# Designing a nanobody against H/ACA ribonucleoprotein complex subunit 2

Target, H/ACA ribonucleoprotein complex subunit 2 from Hymenolepididae: MSDDEVEVPSDDYITVLKGMKYSERMSLAGPIAKPLADKSLKKKIAKLIKKARTQKLVACGIKDCIKQVYKKKNEGIVVMAGDVSPIDTITHLHGICYTNGIPYCYVATRFDLGDSFASNINASCVCIRPHESYRDQYDEVVQKIKELEC

Starting nanobody: QVQLVESGGGLVQAGGSLRLSCAASRRPFEILAMAWFRQAPGKEREFVAKIIPALNSITYGDSVKGRFTISRDKGKNTVYLQMDSLKPEDTAVYYCAALVRIIRGDWYVTSPYWGQGTQVTVSS

The site has a helical part, including the target's Tyr13, Val16, Glu24 and Leu28, and a short strand from Val84 to Pro86, preceded by Asp83. The nanobody's CDR2 sits near the target's Met20 and Glu24. Its CDR3 lies over the helical part and pairs backbone to backbone with Asp83 and Ser85, while framework residues also touch the target's Val16.

Nothing here has been tested at the bench: structures and effects on binding all come from a model. Residues are numbered sequentially along each chain, without an antibody numbering scheme, and every replacement is in the nanobody.

## 1. Candidate S111Y

S111Y, in CDR3, is predicted to destabilize the complex severely. Ser111 has no steady contact with the target, yet with tyrosine there the model finds no reliable binding arrangement. Perhaps the large ring cannot fit without displacing its neighbors in the loop. The starting nanobody remains the best design so far.

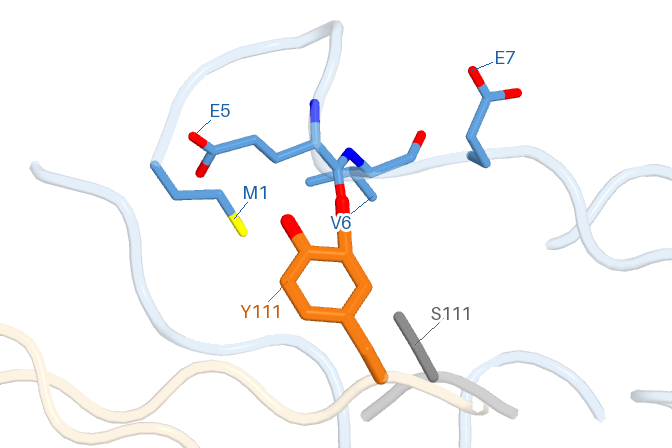
S111Y near the target's Met1, Glu5, Val6 and Glu7, with the old side chain in gray, the new one in orange and target residues in blue. Each close-up shows one of several predicted models, with close polar atoms joined by dashes; a bond that most other predictions lack is treated as absent in the text.

## 2. Candidate V109T

V109T, also in CDR3, leaves predicted binding about the same. Val109 rests against the target's Val6 and Val84, whereas threonine, similar in shape but more polar, only grazes Asp83, Val84 and Arg110. Elsewhere, the binder's Leu99 gains contact with the target's Leu17, and its Trp107 loses contact with Ser85. These shifts may offset one another, and valine stays.

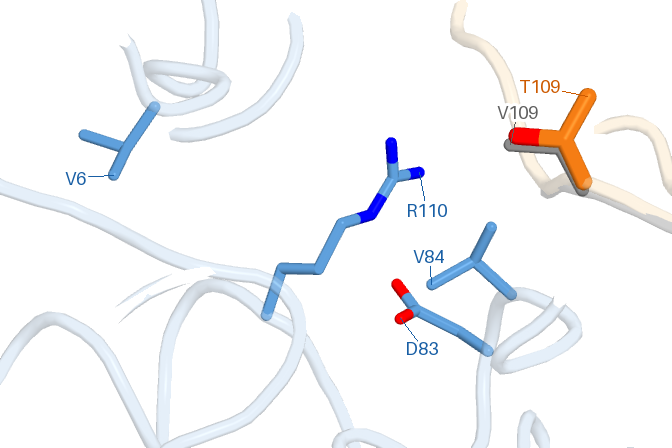
V109T beside the target's Val6, Asp83, Val84 and Arg110.

## 3. Candidate Y113H

The CDR3 replacement Y113H is predicted to impair binding. Neither tyrosine nor histidine touches the target consistently, so the contacts do not explain the result. Tyrosine may help support the loop's shape, and it is retained.

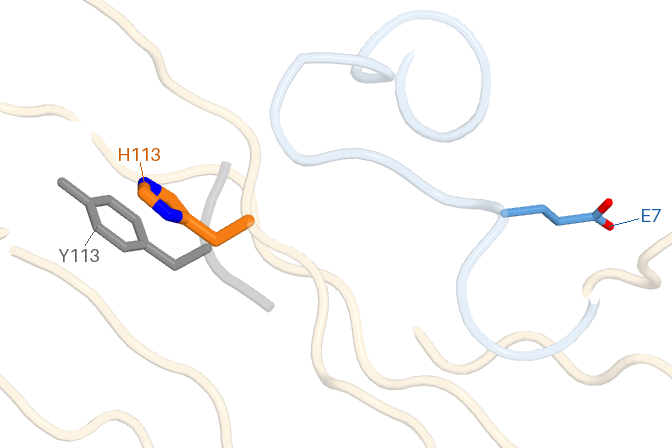
Y113H shown with the target's Glu7.

## 4. Candidate K50S

With K50S, in CDR2, the complex is predicted to be strongly destabilized. Lys50 forms a salt bridge with the target's Glu24, donates a hydrogen bond to the backbone of Gly19 and lies against Met20. The serine variant cannot be placed on the target with confidence. Serine is short and uncharged, so it probably cannot stand in for any of these roles. Lysine stays.

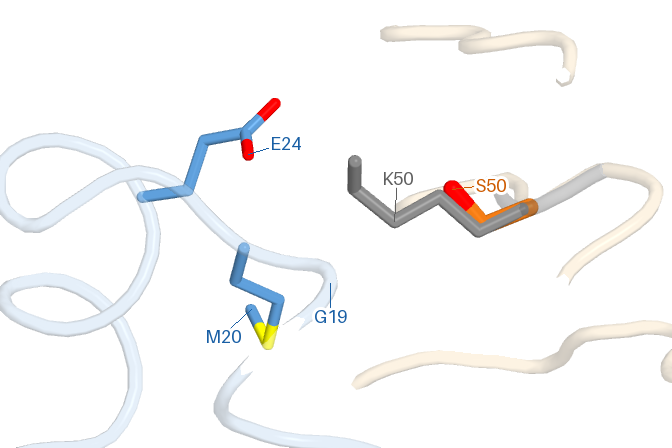
K50S laid onto the earlier design's pose, with the target's Gly19, Met20 and Glu24.

## 5. Candidate T110V

T110V, in CDR3, is predicted to improve binding. Thr110 sits against the target's Tyr13, and its backbone hydrogen-bonds to the Asp83 backbone and to the target's Arg110. Valine keeps all of this and adds packing against Asp83.

Both side chains branch at the beta carbon, which suits an extended backbone, but valine has a methyl where threonine has a hydroxyl. The likely benefit is a nonpolar group in a sheltered spot, with no hydroxyl to strip of water. This candidate becomes the best design so far.

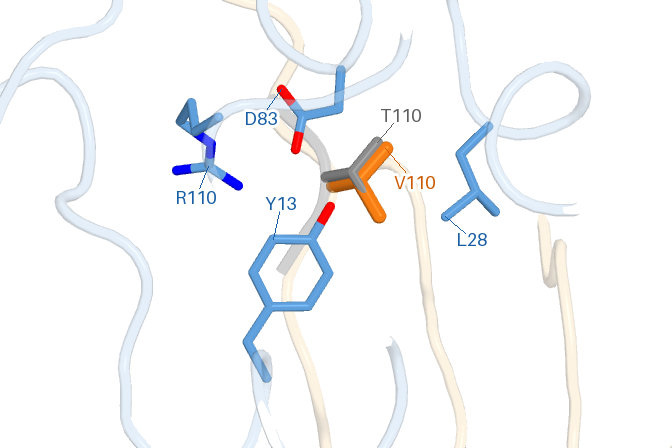
T110V among the target's Tyr13, Leu28, Asp83 and Arg110.

## 6. Candidate P112A

Adding P112A is predicted to stabilize the complex further. In the best design so far, Pro112 of CDR3 touches the target's Asp12 and Tyr13, while alanine touches only Tyr13. A lost contact does not account for a gain. One possibility is that removing proline's ring lets the backbone settle more comfortably against the helix. T110V+P112A is now the best design so far.

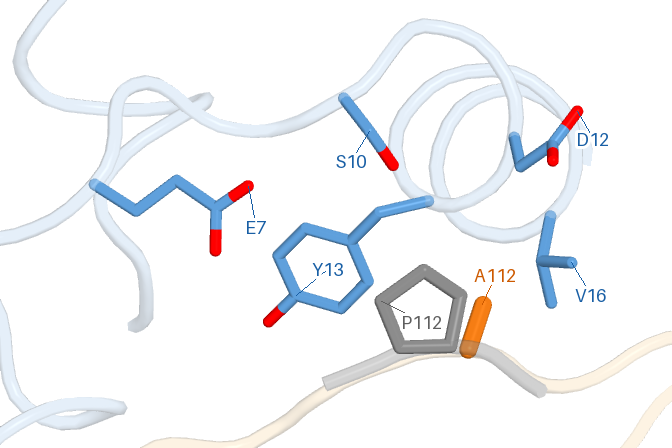
P112A with the target's Glu7, Ser10, Asp12, Tyr13 and Val16.

## 7. Candidate L99Y

L99Y is predicted to impair binding greatly. Leu99, in CDR3, nestles into a hydrophobic patch formed by the target's Tyr13, Val16, Leu17 and Leu28. Tyrosine keeps those contacts, reaches Met20 and hydrogen-bonds to the backbone of Tyr13, Val16 and Leu17. The binder's Arg101 and Tyr108 also gain contacts, with Ala29 and Gly30 respectively.

However, the binder's Lys50 loses its contact with Met20, Trp107 leaves Val84, and Asp106 loses a backbone hydrogen bond to Ile87. The ring seems to be accommodated at the expense of the surrounding interface, so new contacts need not mean a better fit. Leucine is kept.

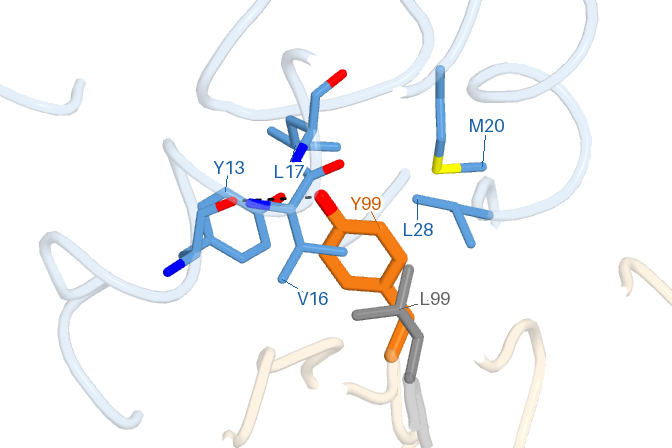
L99Y against the target's Tyr13, Val16, Leu17, Met20 and Leu28.

## 8. Candidate Y108H

Predicted binding is essentially unchanged by Y108H, in CDR3. Both residues pair through their backbone with the target's Ser85 and lie against Ile87, although the binder's Lys50 loses its Met20 contact in the variant. Backbone pairing does not require a particular side chain, and the smaller ring apparently serves as well. The replacement is not carried forward.

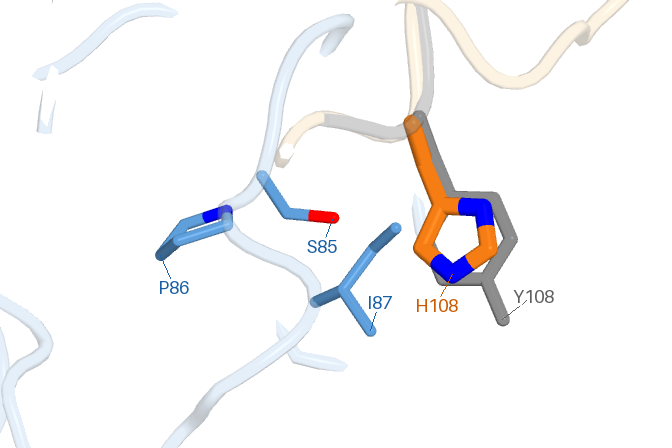
Y108H alongside the target's Ser85, Pro86 and Ile87.

## 9. Candidate V110N

A large predicted destabilization follows from V110N. Asparagine still touches the target's Tyr13 and makes a hydrogen bond to the Leu28 backbone, but valine's packing on Asp83 and its backbone hydrogen bonds to Asp83 and the target's Arg110 disappear.

The binder's Arg101 gains a hydrogen bond to Ala29, while Phe37, Lys50 and Trp107 lose contact with Val16, Met20 and Val6 respectively. The polar amide may draw the loop out of register as it finds a partner. Valine stays.

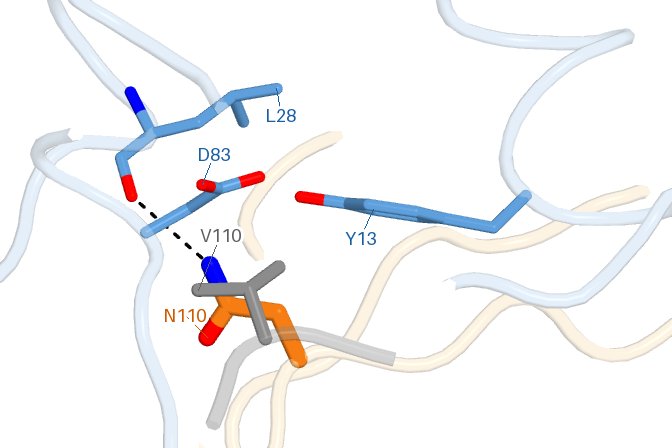
V110N with the target's Tyr13, Leu28 and Asp83.

## 10. Candidate L99W

L99W is predicted to destabilize the complex markedly. Like leucine, tryptophan contacts the target's Tyr13, Val16 and Leu28, but it trades Leu17 for Met20. The binder's Lys50 loses Met20, and framework residue Trp114 loses its hydrogen bond to the Asp12 backbone. As with tyrosine, excess bulk probably disturbs the neighbors, and leucine remains.

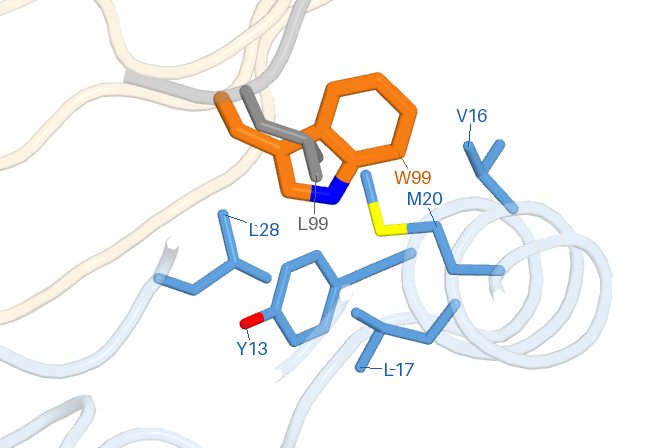
L99W at the patch formed by the target's Tyr13, Val16, Leu17, Met20 and Leu28.

## 11. Candidate L99F

L99F is predicted to impair binding, though less than tyrosine or tryptophan. Phenylalanine keeps leucine's contacts and adds the target's Met20, but the binder's Val110 parts from Tyr13, and Trp114 again loses its bond to Asp12. Since even a purely nonpolar ring fares worse, size and shape are the likely problem, with the smallest ring costing least. Leucine is retained.

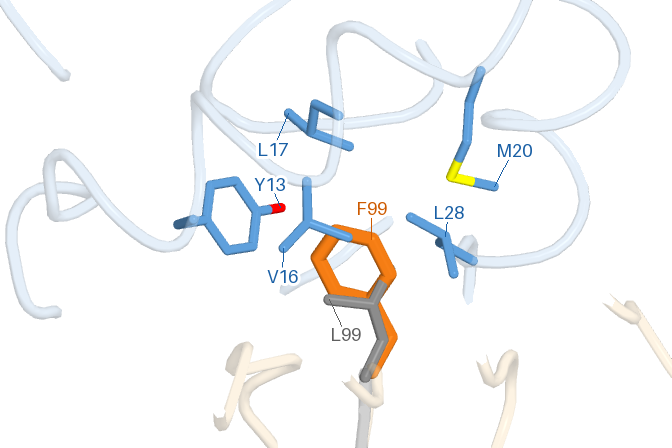
L99F facing the target's Tyr13, Val16, Leu17, Met20 and Leu28.

## 12. Candidate R101L

Binding is predicted to be impaired by R101L, in CDR3. Arg101 donates a hydrogen bond to the backbone of the target's Leu28, whereas leucine has no lasting contact. Leu28 lies at the end of a helix, where exposed carbonyls welcome a positively charged donor. Losing that partner plausibly explains the result, and arginine stays.

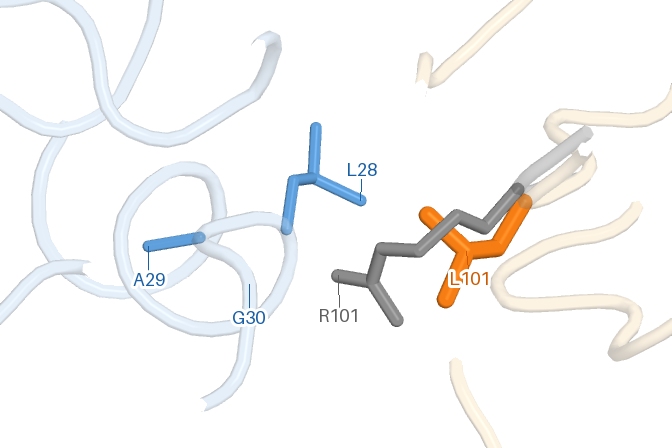
R101L near the target's Leu28, Ala29 and Gly30.

## 13. Candidate V110R

V110R is predicted to destabilize the complex drastically. Valine fits against the target's Tyr13 and Asp83, but with arginine the model reaches no dependable arrangement. Although the acidic Asp83 might seem an attractive partner, a long charged side chain probably cannot fit here, and the target's own Arg110 is close by. Valine is kept.

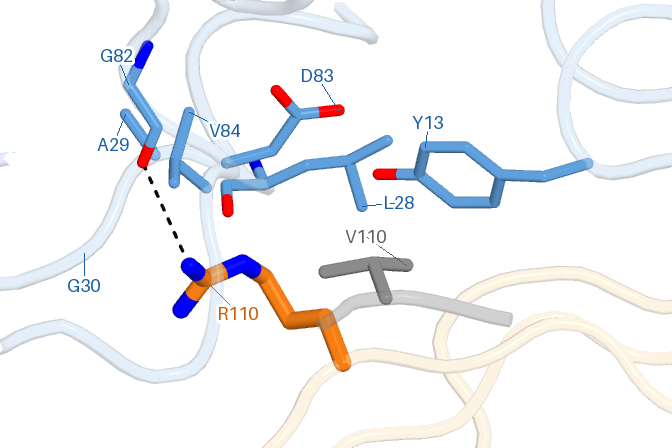
V110R with the target's Tyr13, Leu28, Ala29, Gly30, Gly82, Asp83 and Val84.

## 14. Candidate I52L

I52L, in CDR2, makes no clear difference to predicted binding. Ile52 lies against the target's Glu24, and leucine touches both Glu24 and Met20. The two isomers seem to cover this surface about equally well, so isoleucine stays.

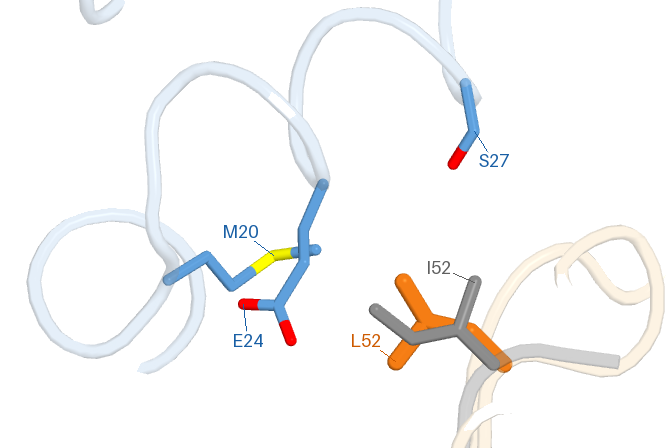
I52L beside the target's Met20, Glu24 and Ser27.

## 15. Candidate S111A

For S111A, the predicted stability of the complex is about the same. In the best design so far, Ser111 only brushes the target's Tyr13, as does alanine, and in the variant the binder's Val109 gains contact with Val6. Set beside S111Y, this suggests that small size matters more here than serine's hydroxyl. The replacement is not adopted.

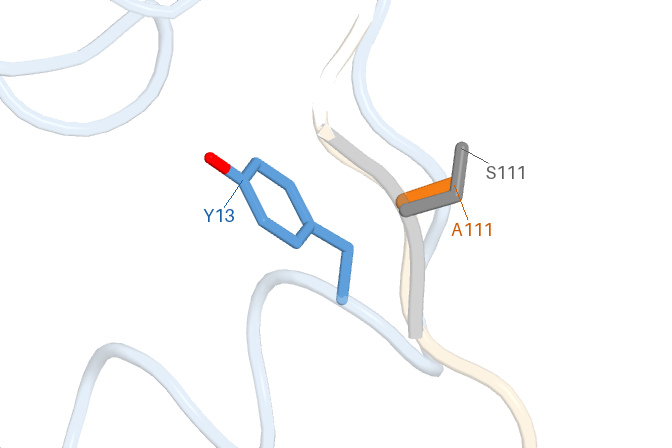
S111A next to the target's Tyr13.

## The best design overall

The best design is T110V+P112A, which has a confidently modelled interface and is predicted to bind far better than the starting nanobody.

Final nanobody: QVQLVESGGGLVQAGGSLRLSCAASRRPFEILAMAWFRQAPGKEREFVAKIIPALNSITYGDSVKGRFTISRDKGKNTVYLQMDSLKPEDTAVYYCAALVRIIRGDWYVVSAYWGQGTQVTVSS

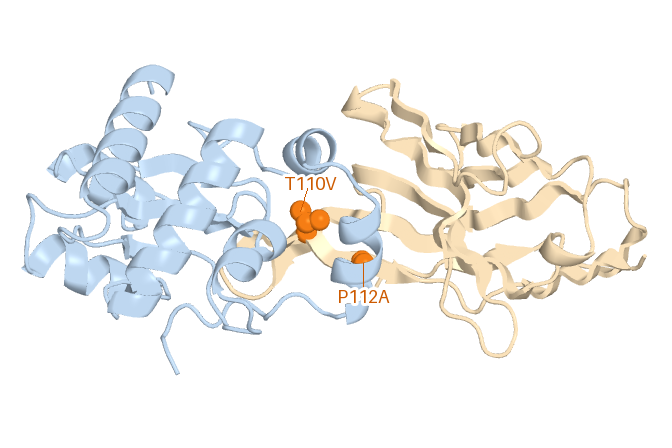
The final complex, with the target in pale blue, the binder in pale orange and the side chains that differ from the start as orange spheres.

## What this target wants from a binder

On the helical part of the site, the predictions favor leucine at binder position 99, against the target's Tyr13, Val16, Leu17 and Leu28. They also favor long, positively charged donors on either side: Lys50 for the target's Glu24 and Gly19 backbone, and Arg101 for the Leu28 backbone.

Along the target's strand, the modelled interface features backbone pairing from binder positions 106, 108 and 110 to Ile87, Ser85 and Asp83. Position 110 does best with compact, nonpolar valine, position 111 with a small residue, and position 112 with alanine in place of proline. The binder's Trp107 and Trp114 add broad contacts, though neither is varied here. Positions 52, 108 and 109 tolerate the conservative replacements tried.

The predictions argue against aromatic rings at binder position 99, asparagine or arginine at 110, tyrosine at 111 and histidine at 113, and against giving up Lys50 or Arg101. Overall, they favor side chains that fit without disturbing their neighbors over those that simply touch more of the target.